Scientist: The target is the Peptidase M15B domain-containing protein from Shewanella.

Its sequence is: MLSLSPEQMFGFDEATMVAFIDDDNKQLLLDAETLTAFSRMKQAAAADGIQLNICSGFRHFEHQCRIWNSKAVGRRKVLDADAKTVDINTLSPAQLLQTMLIWSAIPGMSRHHWGTDLDLFDASALQREQLRLVNNEYIAGGPCHKMFCWLETHAHRFGFYRPFQKGISGTSEELWHYSYYPRAQLFLTQYSTESLQQLIANQDVQLKTLILAQLNELVQRFVRTVALPPVQ

The starting minibinder is: MSEYDERDRLLRLIDDDARRYVATGDPAAYARLRRSVVDPTAEELGALTPVDRAYYDRVRAVWLANGGDAQKLADFAFDGLR

Co-folded model of the target and the binder:
């Protein structure tokens, strides 16, 4: 397999992505192999009465940075482990970093930068505008529960699985987040903390000093510590 | 508030007017949104950090590619709202 560049790793290289237009005309970018596999999975799910739609696919570095910085300065909500809004003005910078990391990826550390990772919902059960992207939507009683059960039974046949699982991943469990592991594994095995350090040092990332001081630990916890993909 | 709040003013205006237009159809919000995306001042652009400038350039590209469709811009800007 070819070496992956920092530009591909950290969400700077959209030229290697392909366009996808979802059922409700949402425009997305995805890794090409991931889109092919998703299309097959979407067709199989539709035969079982489930309409797989994508909330998020490929994410540019600057977009993740906008999300991260907006949260750090209080313009986007920061949620605690119970998904309740936190008043960030009550937190030290160290406390803010740890709280944001519950649900948010540091820019450059998101698997969405690879175009292989999808936030999924069931468009037969709710519309995009109603989606809050919280685990309660995917457990029993939630509108995406049938889809979640279907994906847990069938997604592996299409090369998809959940990298973020309770008790396994450093990142909190995300019942909506599925990854095309044949491609994602290539990014993971080539992921370079040194390249990430150079990137973050040269970008206007909120909490940069605290992030850089513990970067090896953060990469180990939030990038490298994930559920193992199914053996194929 | 931080100095960063003052530096990202153009992006805040874009976000606020996109949300307002999508929620209400207010033509004044659309006009302000279009001005901010298409015709920002040199001072507004110069205030942005390099990464926020790259984000703005992406926002502008999305706007132009979609013929000034504010719903398409909002769909881009607010995906991954976690």
């Amino acid at each position: 397999m070819l070496s992956l560049s920092p530009e591909q790793m950290f969400g700077f290289d959209e030229a290697t992505m392909v366009a996808f237009i979802d059922d409700d005309n949402k425009q997305l970018l995805l890794d090409a192999e991931t889109l092919t596999a998703f299309s097959r999975m979407k067709q199989a799910a539709a035969a079982d009465g489930i309409q797989l739609n994508i909330c998020s696919g490929f994410r540019h570095f600057e977009h993740q940075c906008r999300i991260w910085n907006s949260k750090a300065v209080g313009r986007r909500k920061v949620l605690d482990a119970d998904a309740k809004t936190v008043d960030i003005n009550t937190l030290s910078p160290a406390q803010l970093l740890q709280t944001m990391l519950i649900w948010s990826a540091i820019p450059g550390m998101s698997r969405h930068h690879w175009g292989t990772d999808l936030d999924l919902f069931d468009a037969s059960a709710l519309q995009r505008e109603q989606l809050r992207l919280v685990n309660n939507e995917y457990i029993a009683g939630g509108p995406c529960h049938k889809m979640f059960c279907w994906l847990e039974t069938h997604a592996h046949r299409f090369g998809f699985y959940r990298p973020f699982q309770k008790g396994i991943s450093g990142t909190s469990e995300e019942l909506w987040h599925y990854s095309y592991y044949p491609r994602a594994q290539l990014f993971l095995t080539q992921y370079s903390t040194e390249s990430l350090q150079q990137l973050i040092a040269n970008q206007d990332v909120q909490l940069k000093t605290l992030i850089l001081a513990q970067l090896n630990e953060l990469v180990q916890r939030f990038v490298r510590t994930v559920a193992l993909p199914p053996v194929q | 508030m931080s100095e960063y709040d003052e530096r990202d003013r153009l992006l805040r205006l874009i976000d606020d007017d996109a949300r307002r237009y999508v929620a209400t159809g207010d033509p004044a919000a659309y006009a302000r949104l279009r001005r901010s995306v298409v015709d920002p001042t040199a001072e507004e652009l110069g205030a942005l950090t390099p990464v926020d400038r790259a984000y703005y350039d992406r926002v502008r590209a999305v706007w132009l590619a979609n013929g000034g469709d504010a719903q398409k811009l909002a769909d881009f800007a607010f995906d991954g709202l976690r």

Colleague: All the structures and binding outcomes here are a prediction model's presumably reasonable guesses, and none is a measurement.

Scientist: What happens with L11→D and D79→Q in the binder?

Colleague: That design is far less likely to bind, by the model. Binder L11, in helix 1, originally rests against target R66, while loop residue D79 brushes target K26, C55, S56, R59, H63 and I67. The variant cannot be placed reliably, so its contacts are unknown, and this pair alone cannot tell us which substitution does the damage. The starting sequence remains the working design.

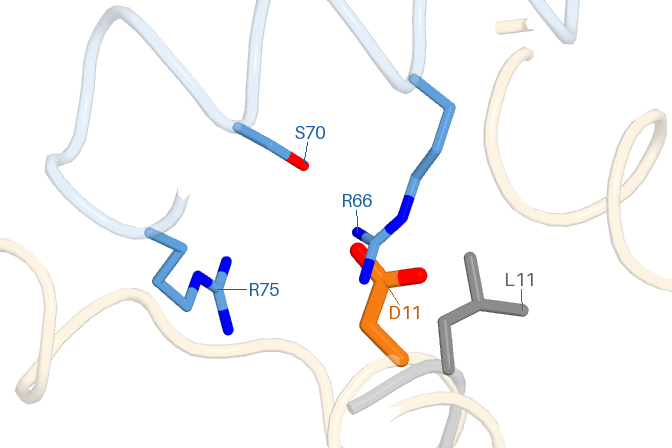
L11→D, with the variant laid onto the earlier pose, showing the old side chain in gray, the new one in orange and target R66, S70 and R75 in blue. Each close-up shows one of several predicted models, with close polar atoms joined by dashes; the text follows the consensus of the predictions, so the two can differ.

Scientist: What about G80→N, in the binder's C-terminal loop?

Colleague: The model makes binding far less likely, so glycine stays. The G80 backbone hydrogen-bonds to target S56, whereas the asparagine variant has no dependable pose. Glycine fits tight spaces and allows unusual backbone angles, and this loop may need either property.

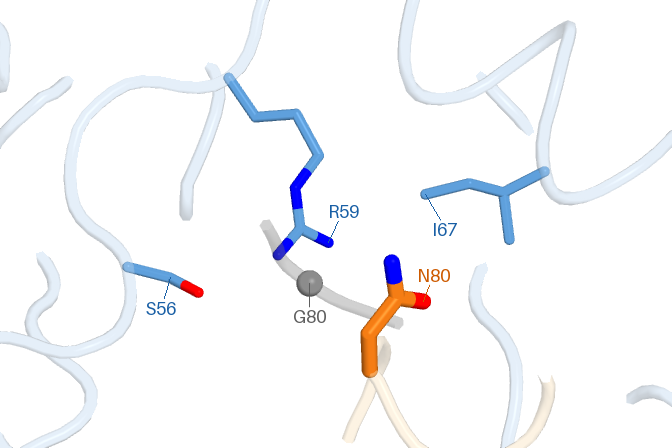
G80→N with target S56, R59 and I67.

Scientist: How does D8→E with R58→M fare?

Colleague: It is far less likely to bind, by the model, and is dropped. Binder D8, in helix 1, forms salt bridges with target R66 and R75. Binder R58, in helix 4, pairs with target E14 and E62, and lies against H60 with a hydrogen bond. The variant's placement is uncertain. Methionine cannot form salt bridges, and the longer glutamate may misplace its charge, but their effects cannot be separated.

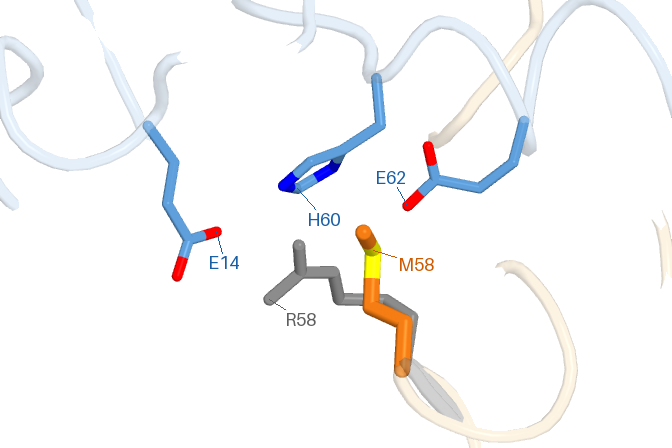
R58→M, with the variant laid onto the earlier pose, beside target E14, H60 and E62.

Scientist: And D79→Q by itself?

Colleague: Binding is predicted to be far less likely, so aspartate stays. With no trustworthy pose for the variant, we have only D79's light contacts, which hardly explain so large a loss. Its charge or shorter length may matter near target K26 and R59. This substitution could account for the earlier result with L11→D, leaving the effect of L11→D unknown.

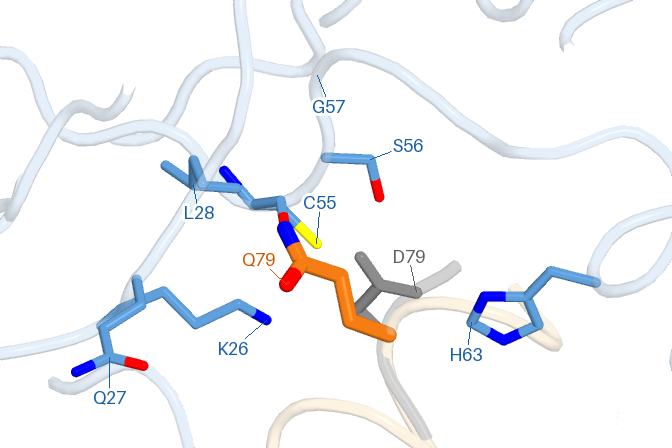
D79→Q, with the variant laid onto the earlier pose, among target K26, Q27, L28, C55, S56, G57 and H63.

Scientist: What does L81→D do in that same loop?

Colleague: It makes the design more likely to bind, by the model. Leucine only grazes target R76, while aspartate settles against it, and binder F76 gains a backbone hydrogen bond to target H63. A negative side chain plausibly suits the positive arginine better than a hydrophobic one does. L81→D enters the working design.

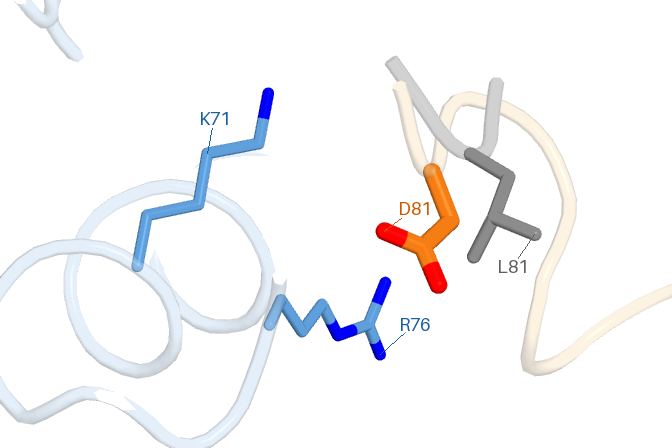
L81→D with target K71 and R76.

Scientist: How about P50→N, at the start of binder helix 4?

Colleague: By the model, that is far less likely to bind than the working design, so proline stays. P50 just brushes target D204, and asparagine makes no lasting contact. Binder R82 also stops resting on target L133. These small changes do not explain the size of the loss, though proline's rigidity might help set up the helix.

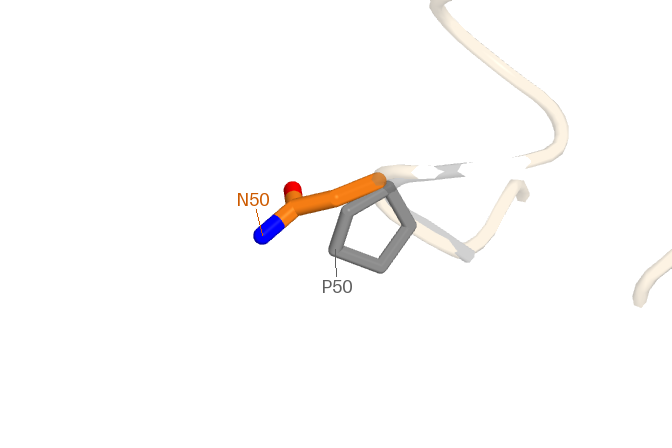
P50→N, with the old binder laid onto the new pose and no target residue near enough to draw.

Scientist: What comes of Y4→L together with F76→Y?

Colleague: The predicted chance of binding is about the same, and neither is kept. Binder Y4, in helix 1, hydrogen-bonds to target R66 and lies against N69 and V73, while leucine meets target Q206 instead. At binder position 76, tyrosine preserves the packing and backbone hydrogen bond with target H63. Binder R82 loses its packing with target L133 here too, so that loss is unlikely to explain P50→N.

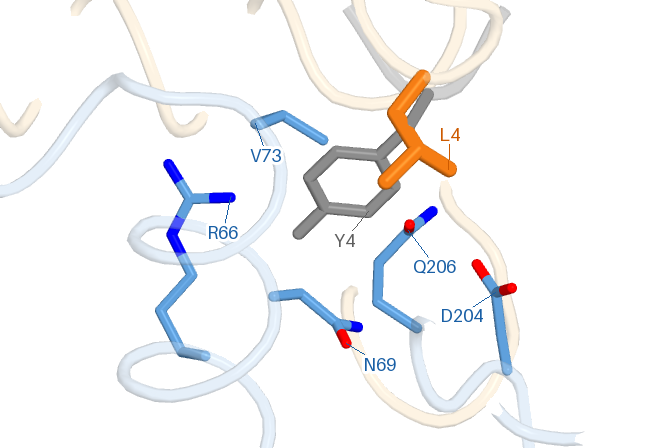
Y4→L with target R66, N69, V73, D204 and Q206.

Scientist: And D75→W, in binder helix 5?

Colleague: This design is more likely to bind, by the model. Aspartate scarcely reaches target K26, whereas tryptophan spreads across target D24, K26, R128 and E129 and hydrogen-bonds to E129. Binder Q71 also comes against E129. The broad ring probably covers the carbon portions of these charged side chains, and its NH can donate a hydrogen bond. The working design now carries D75→W and L81→D.

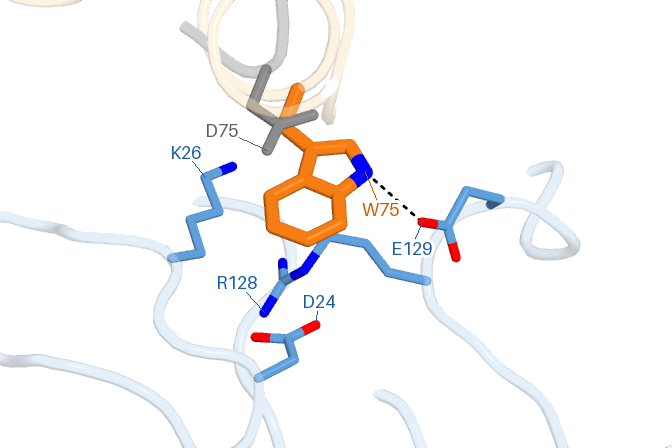
D75→W with target D24, K26, R128 and E129.

Scientist: What about its neighbor, with F76→H?

Colleague: The model finds it about equally likely to bind, and phenylalanine stays. Both rings sit against target H63, and the backbone hydrogen bond to that residue persists. This suggests that the contact accepts more than one kind of aromatic ring.

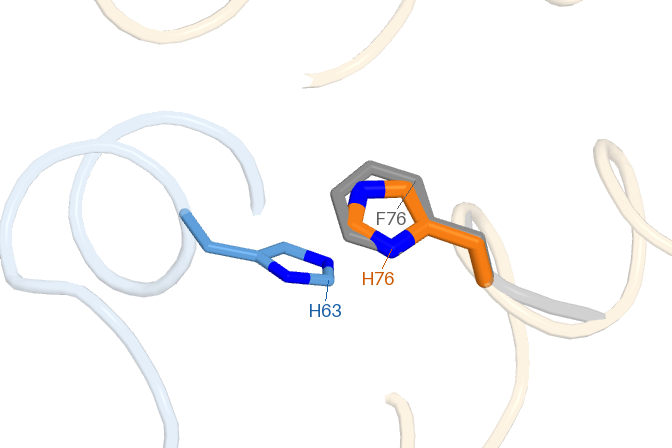
F76→H with target H63.

Scientist: How do D8→A and R12→N work out in binder helix 1?

Colleague: Together they make binding more likely, by the model. Alanine gives up D8's salt bridge to target R66 and only skims that residue. Binder R12 puts a positive charge near target R75; asparagine removes it, keeps the packing there and hydrogen-bonds to R66. Binder D5 also gains packing against R75, and binder L11 a backbone hydrogen bond to R66. Relief of repulsion is a plausible reason, but neither substitution can take sole credit. Both join the working design.

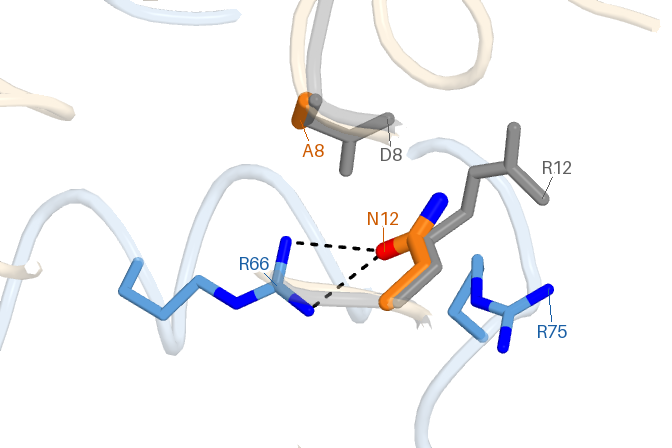
R12→N and D8→A with target R66 and R75.

Scientist: What is the effect of A54→R, in binder helix 4?

Colleague: The modelled likelihood of binding hardly moves. Alanine already sits against target E62, and arginine keeps that contact while adding a salt bridge. The cost of ordering a long side chain and stripping away its water may cancel the attraction. The working design keeps A54.

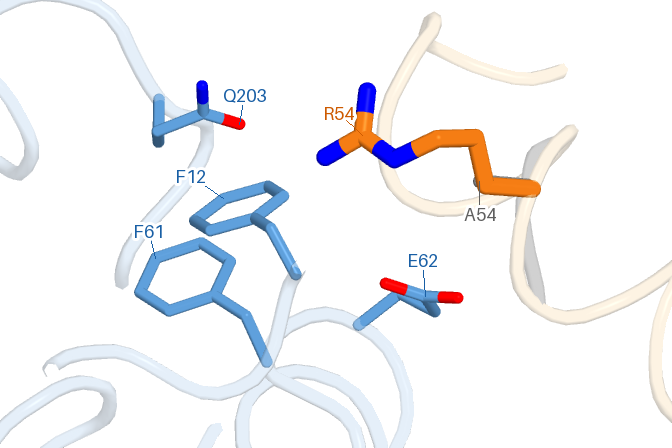
A54→R with target F12, F61, E62 and Q203.

Scientist: And A8→S with Q71→L?

Colleague: That design is about as likely to bind, by the model, and is not carried forward. Serine at binder position 8 grazes target R66 much as alanine does. In helix 5, leucine leans on target E129 as glutamine does. With similar contacts before and after, neither position seems very sensitive to these changes in polarity.

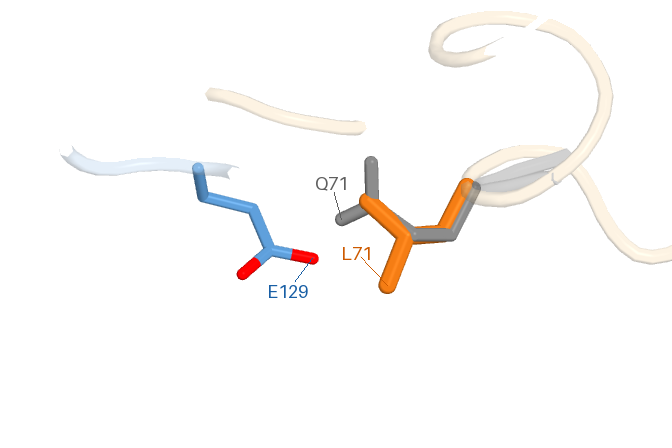
Q71→L with target E129.

Scientist: What if R20→E is combined with F76→Y?

Colleague: Binding comes out neither more nor less likely in the model, so neither is kept. Binder position 20, in helix 1, has no persistent target contact with either charge. Y76 again retains the packing and backbone hydrogen bond with target H63, and binder D81 gains contact with target I67. The added hydroxyl shows no evident benefit in either design that contains it.

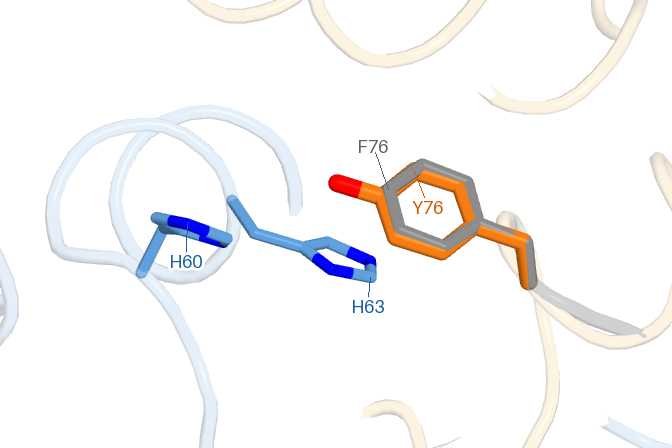
F76→Y with target H60 and H63.

Scientist: How does D5→S compare, in binder helix 1?

Colleague: It is about as likely to bind as the working design, by the model. Aspartate rests against target R75, while serine makes only glancing contact with target V73 and R75. That packing therefore seems dispensable, although D5 stays.

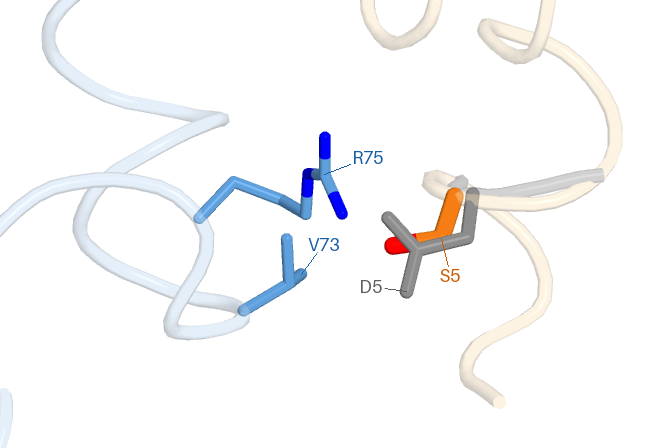
D5→S with target V73 and R75.

Scientist: What happens with W75→R in the binder?

Colleague: The predicted odds of binding stay level. Arginine keeps tryptophan's packing against target K26 and R128, forms salt bridges with D24 and E129, and makes hydrogen bonds involving the backbone with D24 and K26. Binder Q71 and the A77 backbone gain hydrogen bonds to target E129 and H63, respectively. Possibly offsetting this, the new positive charge lies near target R128, and binder K72 loses its packing with target N25. Tryptophan stays.

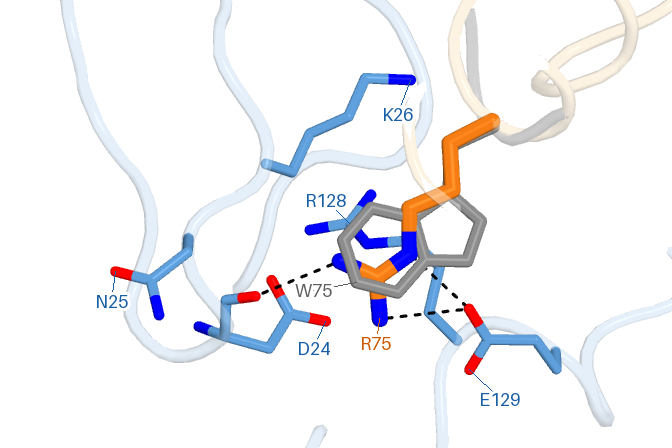
W75→R with target D24, N25, K26, R128 and E129.

Scientist: And R82→K, at the binder's C terminus?

Colleague: By the model, binding is about as likely as before. R82 lies against target W103, with backbone-mediated hydrogen bonds to Q64, S104, A105 and L133, though its charge is close to target K71. Lysine keeps the bonds to Q64 and L133 and rests on target L133 and W176 instead. Either long, basic side chain seems to fit, and R82 remains.

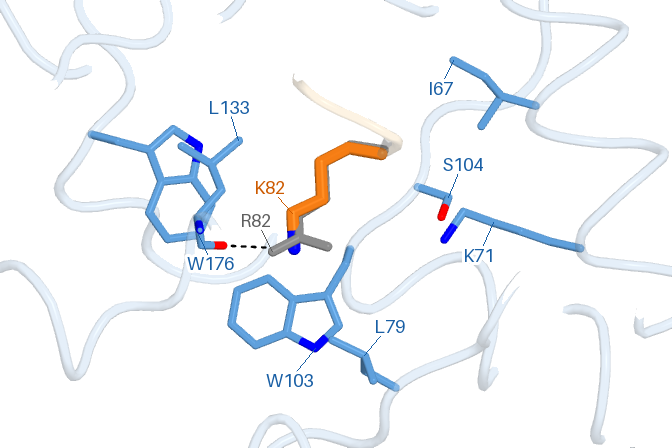
R82→K with target I67, K71, L79, W103, S104, L133 and W176.

Scientist: What about Y4→R with D15→N, both in binder helix 1?

Colleague: That design is less likely to bind, by the model, and is set aside. Arginine trades tyrosine's contacts with target R66, N69 and V73 for a salt bridge to D204, plus packing and a hydrogen bond with Q206. Asparagine reduces D15's salt bridges with target R66 and R76 to faint contacts.

Elsewhere, binder R7 loses its salt bridge to target D204, and binder G80 and D81 lose backbone hydrogen bonds to target R59 and K71. Binder D5 and D81 gain salt bridges to target R75 and K71, and D81 gains packing with R76. Losing D15's charge is a plausible cause, but neither substitution appears alone.

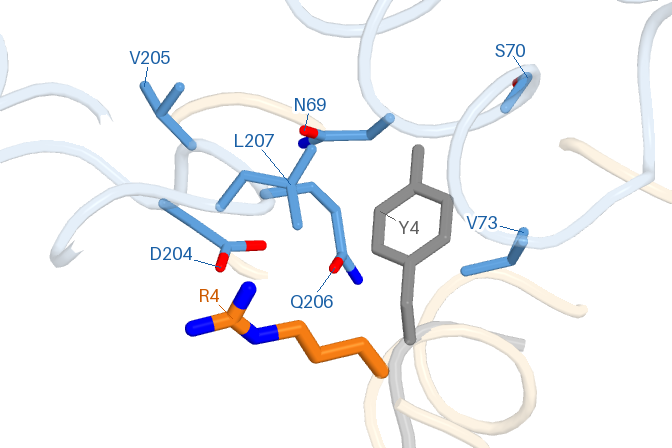
Y4→R with target N69, S70, V73, D204, V205, Q206 and L207.

Scientist: Which design ranks highest overall?

Colleague: The one carrying D8→A, R12→N, D75→W and L81→D. By the model, it is far more likely to bind than the start, and its interface is confidently predicted.

Its sequence is: MSEYDERARLLNLIDDDARRYVATGDPAAYARLRRSVVDPTAEELGALTPVDRAYYDRVRAVWLANGGDAQKLAWFAFDGDR

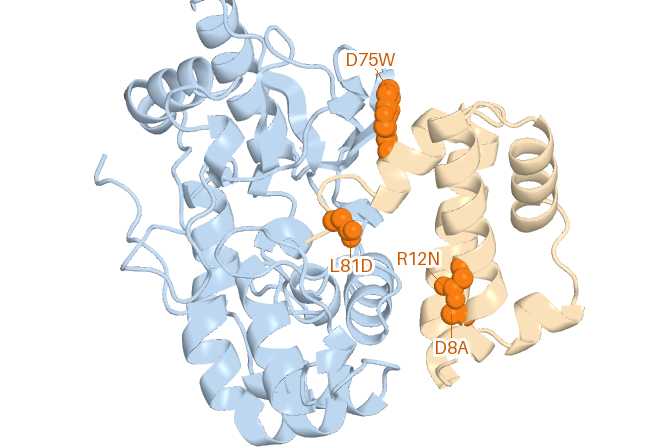
The whole final complex, with the target pale blue, the binder pale orange and the side chains that differ from the start as orange spheres.

Scientist: So what does this target want from a binder?

Colleague: Facing target R66, R75 and R76, the predictions favor acidic or neutral polar side chains, such as binder N12, D15, D16 and D81, with L11 lying against R66. A small residue suffices at binder position 8 alongside N12. In helix 4, binder V51, A54 and Y55 cover the area around target E62, while the positive R58 reaches target E14 and H60, though R58's importance is not isolated.

In helix 5, the model favors a large side chain at binder position 75, tryptophan or arginine, spanning target D24, K26, R128 and E129. It accepts several aromatic rings at position 76 against target H63. In the binder's tail it prefers aspartate at 79, which in the final complex pairs with target K26 and R128, followed by glycine, aspartate and a long basic residue.

The predictions argue most clearly against P50→N, D79→Q and G80→N, so a residue with few contacts is not necessarily free to change. More tentatively, since the evidence comes from paired substitutions, they discourage neutralizing binder D15 or R58, or placing a positive charge beside target R75.